Editing a minibinder against a Bacillus group-specific protein

Target, a group-specific protein from Bacillus: MVFTDLERPLQQGFLTDIRGIVRTLLQDMDYVVVEEDKSIITDAFVEQVIVYLEKTRFFQKWIEVDFSTVELTELLQQMEHSMRRRKSTLRQRNYFNSLLYDLSLQEDIPKDYLCMKKRLLQLEHLKEQQKKEKLRTPVST

Starting binder, 76 residues in three helices: SEEEAIGELEEEAAELIDEIVKNPKAGSSREKVKAFISLVKENLSPKSAKEFIDSFFENLEKAYKAYKKEERLKAQ

This is the structural model for those sequences.
Amino acid sequence: MVFTDLERPLQQGFLTDIRGIVRTLLQDMDYVVVEEDKSIITDAFVEQVIVYLEKTRFFQKWIEVDFSTVELTELLQQMEHSMRRRKSTLRQRNYFNSLLYDLSLQEDIPKDYLCMKKRLLQLEHLKEQQKKEKLRTPVST
Amino acid sequence: SEEEAIGELEEEAAELIDEIVKNPKAGSSREKVKAFISLVKENLSPKSAKEFIDSFFENLEKAYKAYKKEERLKAQ
Repeated sequence: MVFTDLERPLQQGFLTDIRGIVRTLLQDMDYVVVEEDKSIITDAFVEQVIVYLEKTRFFQKWIEVDFSTVELTELLQQMEHSMRRRKSTLRQRNYFNSLLYDLSLQEDIPKDYLCMKKRLLQLEHLKEQQKKEKLRTPVST
Repeated sequence: SEEEAIGELEEEAAELIDEIVKNPKAGSSREKVKAFISLVKENLSPKSAKEFIDSFFENLEKAYKAYKKEERLKAQ
């Protein structure tokens, strides 16, 4: 059964699960693949989504759904486009500014939702490294 | 006996799970798993087959998570 033959609730369920897989893959790599103005949907990334589908609880759920690599790539590209159109939330921007203040940094707000997610992880890592350095050599503002 | 069939199927399942978990190539497992599910249904009662199949996918996910954790530790 191909994706386009599925009834809408099942199509929505499949897309929801794929979106969760994408989020998991991005989190596992600390969003390192995300760059401004560059698609994350490479052949390698698509392969990772398929491999994840074949190795997790989603395999049993979706084993009867036939999808080509082309169809999945198109779905993932649409999904990325949607993610890139989202602006950061007020909560994200407040947290971003808080991290910058703690680190004595000044930066522009990242342009899209994915870039914001990546930058927040980088800033959290820098803050953790600064905390470790204070245990050895205190840092002054 | 069904008990003997379950034991043989469990050995085959463990080998298949290990093969799937360690194979980096996308798209290679689906037909193998479909064929194995059919074999389970041919050899077990409907109730036992359902329980076996549910356990198979649970074990697959557990094995994958364990494998992924080990690969991360080796990379450190």

The site is mainly a helical stretch of the target and its adjoining loops, where hydrophobic Phe59 and Ile63 lie among Glu54, Lys55, Thr56, Gln60 and Asp66. The binder meets it with helices 2 and 3, the end of helix 1 and the loop that follows. All structures and binding outcomes here are computed, not measured. Edits are always in the binder, and each mutant is built on and compared with the baseline, the best design so far.

Mutant 1 carries S29V in helix 2 and F57Y in helix 3. Both original residues rest on target Phe59, and Phe57 also meets target Gln60. What happens to predicted binding is that it goes down sharply, and the edits are dropped. The binder cannot be placed reliably, so new contacts are unknown. A branched valine or an added hydroxyl may fit poorly beside target Phe59.

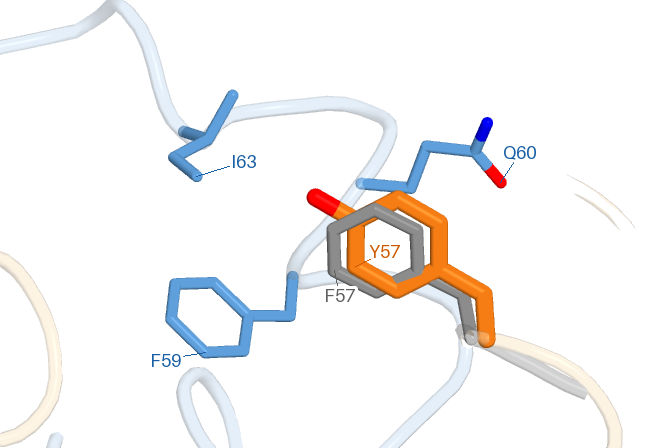
F57Y overlaid on the baseline pose, with the old side chain gray, the new one orange, and target Phe59, Gln60 and Ile63 blue. Only one of the repeated predictions is pictured each time, with dashes for its possible hydrogen bonds; the text follows the consensus of the predictions, so the two can differ.

Mutant 2 carries I20F and K34M. Binder Ile20, in helix 1, grazes target Glu54 and Lys55, while binder Lys34, in helix 2, lies against target Ile63 and forms a salt bridge with Glu64. The pair greatly weakens modelled binding and is discarded. No dependable complex emerges. The lost charge or the bulkier ring could be responsible.

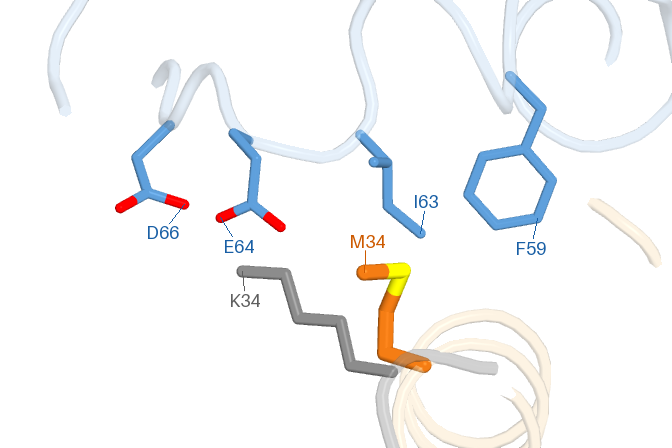
K34M overlaid on the baseline pose, near target Ile63, Glu64 and Asp66.

Mutant 3 carries N23Q, R30I, V33A and F57T. Binder Asn23, in the loop, makes a backbone hydrogen bond to target Lys55. Binder Arg30, in helix 2, hydrogen-bonds to the target backbone at Ile63 and Val65 and pairs with Asp66. It also covers target Phe59, as do binder Val33 and Phe57. With these edits applied, binding is predicted to be much reduced, and the baseline stands. The binding mode is uncertain, but isoleucine cannot supply arginine's polar bonds, and alanine and threonine probably cover less hydrophobic surface.

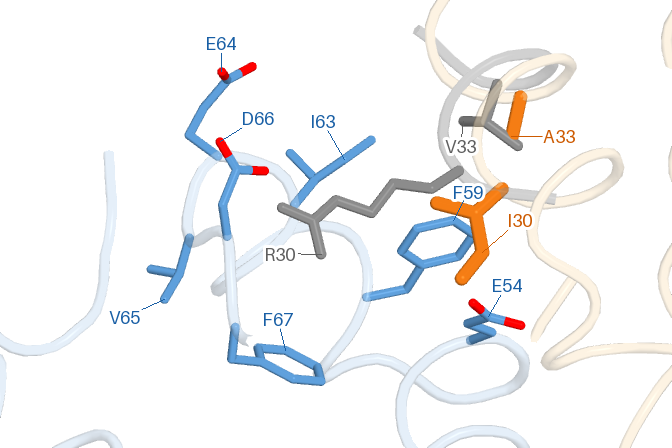
R30I and V33A overlaid on the baseline pose, near target Phe59, Ile63, Val65 and Asp66.

Mutant 4 carries R30V and L60V, replacing the same arginine and a helix 3 leucine that touches target Lys55 and Phe59. For this variant, the modelled interface binds far worse, and neither edit is kept. There is no trustworthy pose to inspect. Valine is short and a poor helix former, which could matter at either position.

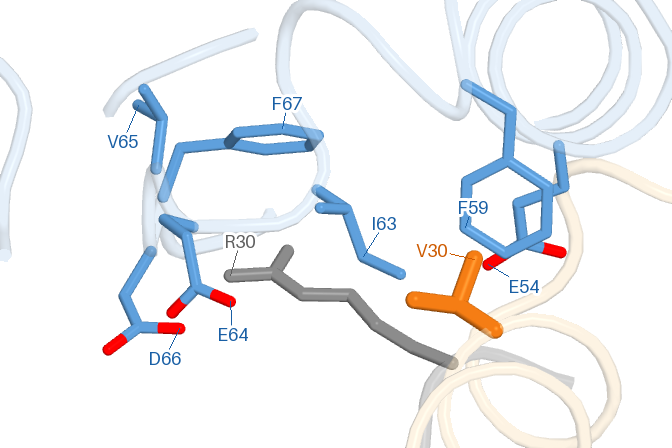
R30V overlaid on the baseline pose, near target Phe59, Ile63, Val65 and Asp66.

Mutant 5 carries E11K in helix 1 and A63S in helix 3, where neither original residue keeps contact with the target. Under these edits, predicted affinity moves upward, and the mutant becomes the baseline. The new side chains also stay off the target, although binder Ile20 gains a backbone hydrogen bond to target Lys55. The effect may be indirect, through charge or helix packing, and cannot be assigned to either edit.

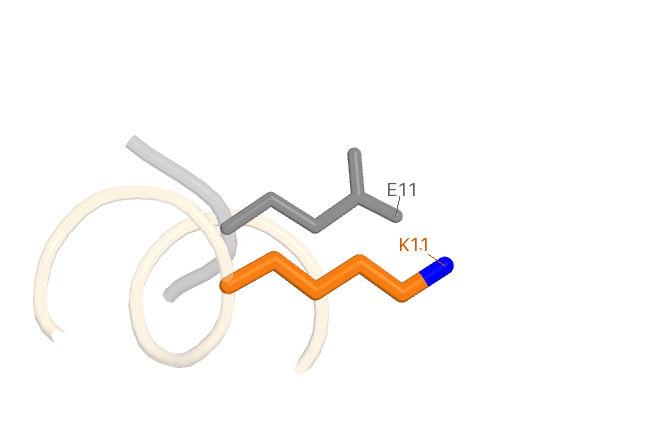
E11K, with no target residue near enough to draw.

Mutant 6 carries E19S in helix 1 and E58S in helix 3, removing glutamates that have no lasting target partner. For this binder, the pair is predicted to be roughly binding-neutral, so it is not adopted. Binder Ser58 now hydrogen-bonds to target Arg57. Such a bond may add little where water competes for both partners.

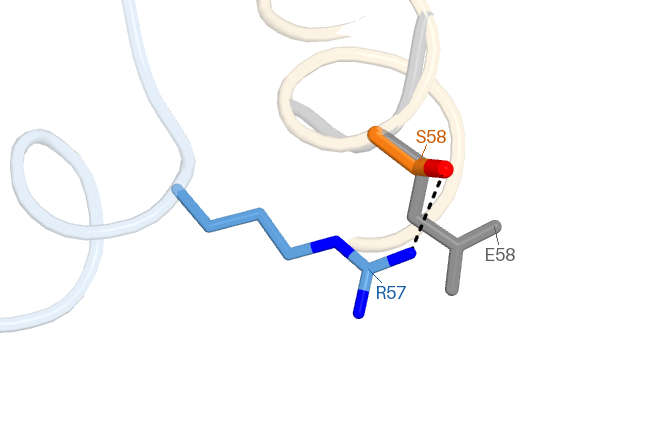
E58S beside target Arg57.

Mutant 7 carries S29A and K32P in helix 2, with K65F and L73A in helix 3. Of the old residues, only Ser29 consistently touches the target, at Phe59. Computed binding goes up, and all four edits enter the baseline. Binder Ala29 meets target Glu54 and Phe59, binder Phe65 lies on target Thr56, and binder Leu60 picks up contact with target Phe59. Pro32 and Ala73 stay clear of the target. The added nonpolar contact plausibly helps, though this mutant cannot separate the edits.

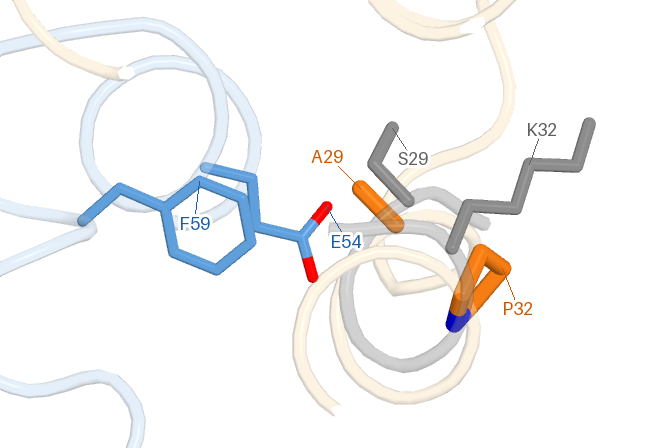
S29A and K32P with target Glu54 and Phe59.

Mutant 8 carries R30F, I37Y, I53Y and E61S. Binder Arg30 holds the target's Ile63 to Asp66 loop, while binder Ile37 and Ile53 skim target Ile63 and Gln60, respectively. Binder Glu61, in helix 3, lies along target Thr56 and Arg57 and bonds to the latter's backbone. This set severely weakens predicted binding and is dropped. Binder Phe30 settles on target Ile50, Glu54 and Phe59, Tyr37 reaches target Ile63, and Ser61 retains only target Thr56. Binder Ala29, Val33 and Leu60 lose hydrophobic contacts. The new aromatic packing apparently cannot repay these losses and the missing polar bonds.

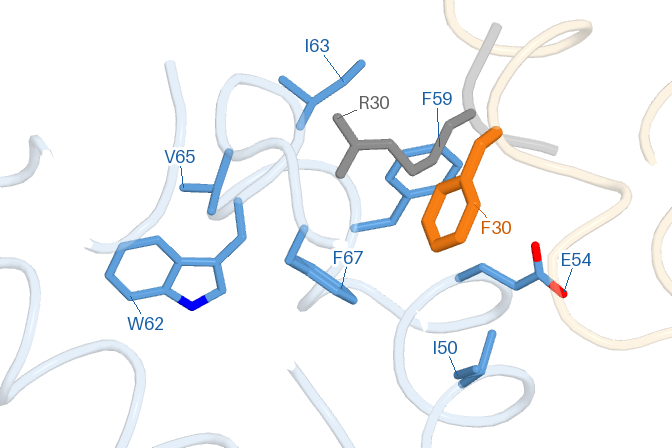
R30F among target Ile50, Glu54, Phe59 and Ile63.

Mutant 9 carries A26V, R30Y, F57W and E61Y. Binder Ala26, in the loop, sits on target Glu47 and Ile50. Arg30 holds the target loop, Phe57 covers target Phe59 and Gln60, and Glu61 bonds to the backbone of target Arg57. With these edits applied, expected binding is greatly reduced, leaving the baseline unchanged. The larger residues reach further: Val26 adds target Val51, Tyr30 meets target Glu54, Phe59, Ile63 and Phe67, and Trp57 adds target Ile63. However, the arginine's bonds vanish, along with hydrogen bonds from binder Ile20, Asn23 and Asp54. The bulk may push polar partners out of register.

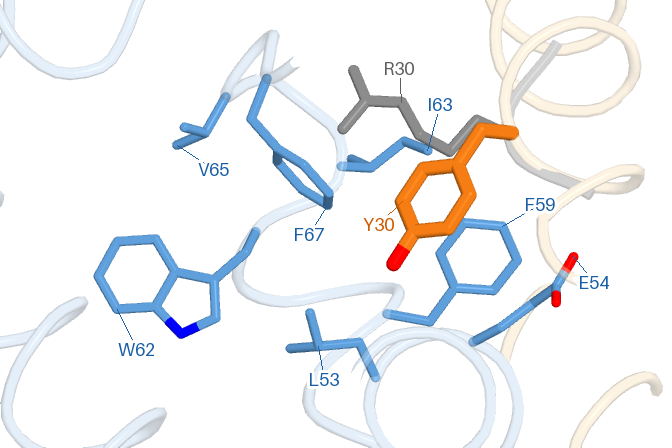
R30Y among target Glu54, Phe59, Ile63 and Phe67.

Mutant 10 carries A26P and S38R, changing the alanine on target Glu47 and Ile50 and a helix 2 serine with no regular target contact. For this variant, the modelled interface binds much as before, and the baseline stays. Pro26 keeps alanine's contacts, and Arg38 finds no target partner. Binder Lys34 gains a salt bridge to target Asp66, while binder Ala29 and Arg30 lose some packing. The binder loop seems to tolerate proline.

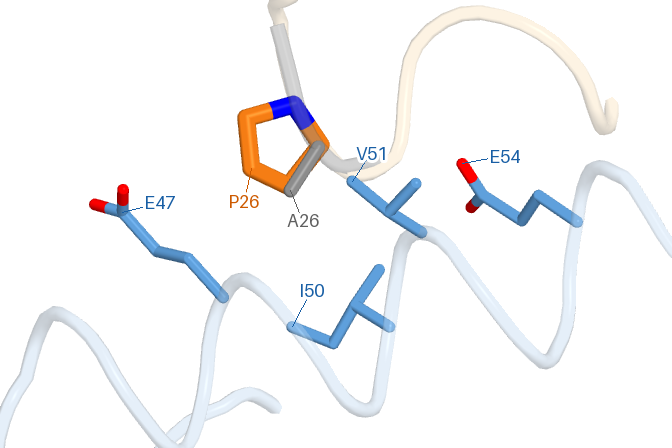
A26P beside target Glu47, Ile50 and Val51.

Mutant 11 carries I20W and F65Y. Binder Ile20 touches target Lys55 and makes a backbone hydrogen bond to it, and binder Phe65 rests on target Thr56. Under these edits, computed affinity moves downward, and they are set aside. Trp20 keeps the bond but loses the packing, and Tyr65 only brushes target Tyr52 and Thr56. Either larger, more polar side chain may sit less snugly.

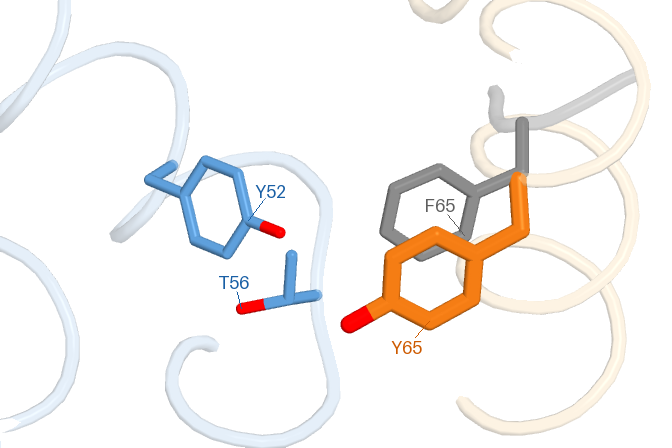
F65Y beside target Tyr52 and Thr56.

Mutant 12 carries L60Y and Y64D in helix 3. Binder Leu60 touches target Phe59, and binder Tyr64 lies over target Lys55 and Thr56. For this binder, the pair is predicted to hinder binding strongly, and it is discarded. Tyr60 contacts target Glu54, Lys55 and Phe59 and bonds to the Glu54 backbone, but Asp64 hardly reaches target Lys55, and binder Asn23 loses its bond there. Losing the aromatic cover is a likely cost, though Tyr60 may also shift the binder.

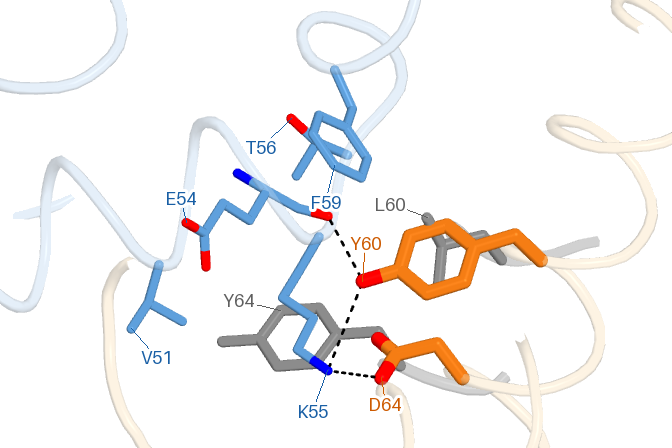
L60Y and Y64D with target Glu54, Lys55, Thr56 and Phe59.

Mutant 13 carries A29S and A73L, restoring two starting residues. Binder Ala29 touches target Glu54 and Phe59, while Ala73 is off the interface. Predicted binding more or less stays put, so the baseline keeps both alanines. Ser29 retains target Phe59 but loses Glu54. This suggests that the gain in mutant 7 owes more to K32P, K65F or both.

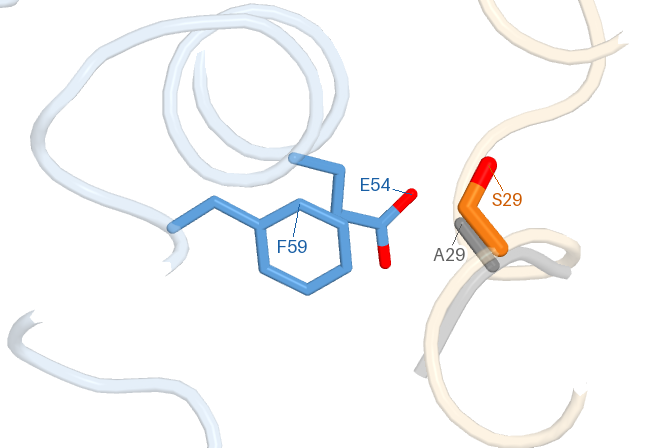
A29S beside target Glu54 and Phe59.

Mutant 14 carries V21Q, G27I, R30N and E61T. Binder Val21 grazes target Lys55, and Gly27, in the binder loop, makes a backbone hydrogen bond to target Glu54. Binder Arg30 and Glu61 both bond to the target backbone. Together the edits greatly weaken computed binding and are dropped. The complex is too uncertain to read. Asparagine and threonine are probably too short for the old bonds, and isoleucine may distort a loop suited to glycine.

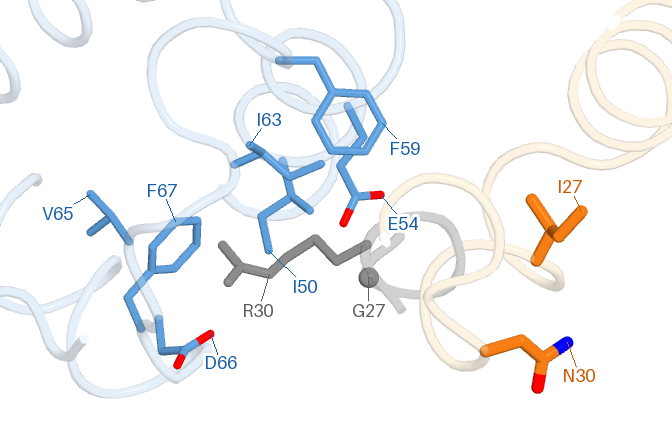
R30N and G27I overlaid on the baseline pose, near target Ile50, Glu54, Phe59 and Asp66.

Mutant 15 carries A26P and K41E. Binder Ala26 rests on target Glu47 and Ile50, and Lys41, in helix 2, has no persistent target contact. With these edits applied, predicted binding is roughly maintained, and the baseline is retained. Pro26 preserves the loop's contacts, Glu41 stays off the target, and binder Arg30 loses some packing against target Asp66. A similar result with a different companion edit supports proline being tolerated here.

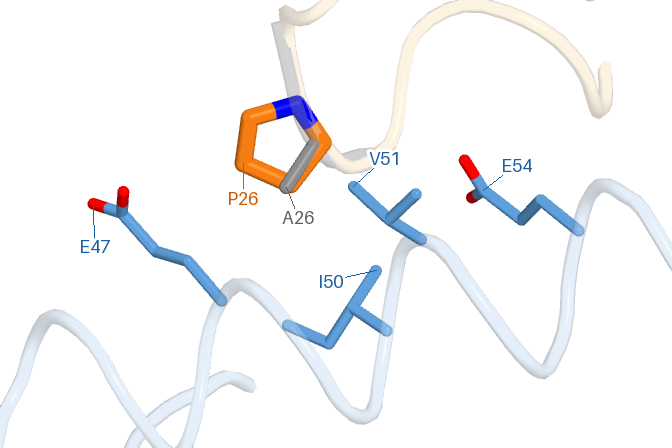
A26P with target Glu47, Ile50, Val51 and Glu54.

Mutant 16 carries E10K in helix 1 and S28A in helix 2. Binder Glu10 is off the interface, and Ser28 just brushes target Glu54. For this variant, the modelled interface binds better, and both edits are kept. Neither new residue adds a contact. Elsewhere, binder Lys34 pairs with target Asp66 and binder Tyr64 reaches target Tyr52, while binder Arg30 and Leu60 each lose some packing. Alanine may steady the helix, or the charge change may help, but the contacts do not settle the cause.

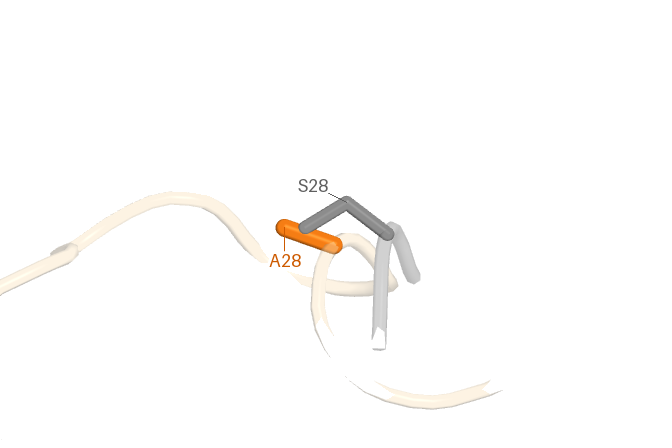
S28A, with no target residue near enough to draw.

The best design is mutant 16, predicted to bind far better than the start. It carries E10K, E11K, S28A, S29A, K32P, A63S, K65F and L73A.

Final sequence: SEEEAIGELKKEAAELIDEIVKNPKAGAAREPVKAFISLVKENLSPKSAKEFIDSFFENLEKSYFAYKKEERAKAQ

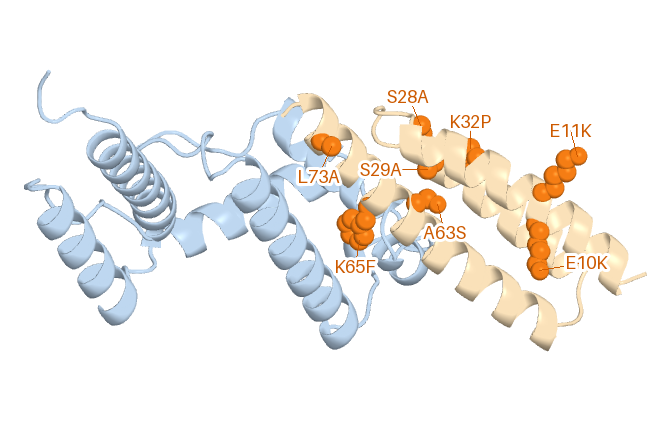
The final complex, with the target pale blue, the binder pale orange and side chains that differ from the start as orange spheres.

The predictions favor a binder that surrounds target Phe59 and Ile63 with hydrophobic contact and holds the nearby backbone with hydrogen bonds. At binder position 30 they favor arginine, which reaches the backbone of target Ile63 and Val65 as well as the charge of Asp66. Every mutant replacing it fares far worse, although each also carries other edits. Binder Val33, Phe57 and Leu60 supply nonpolar packing, and the rings of Tyr64 and Phe65 cover target Tyr52 and Thr56.

Around this core, the favored design keeps backbone bonds from binder Val21, Asn23 and Gly27 to target Lys55 and Glu54, with alanine or proline at binder position 26. Acidic binder Asp54 and Glu61 bond to target Gln60 and the Arg57 backbone. Basic binder Lys34 pairs with target Asp66, and binder Lys68 and Arg72 with target Asp28.

The predictions disfavor combinations that shorten these central side chains or replace them with bulkier aromatics, even when new contacts appear. They favor leaving the core intact and making changes at its rim or away from the interface.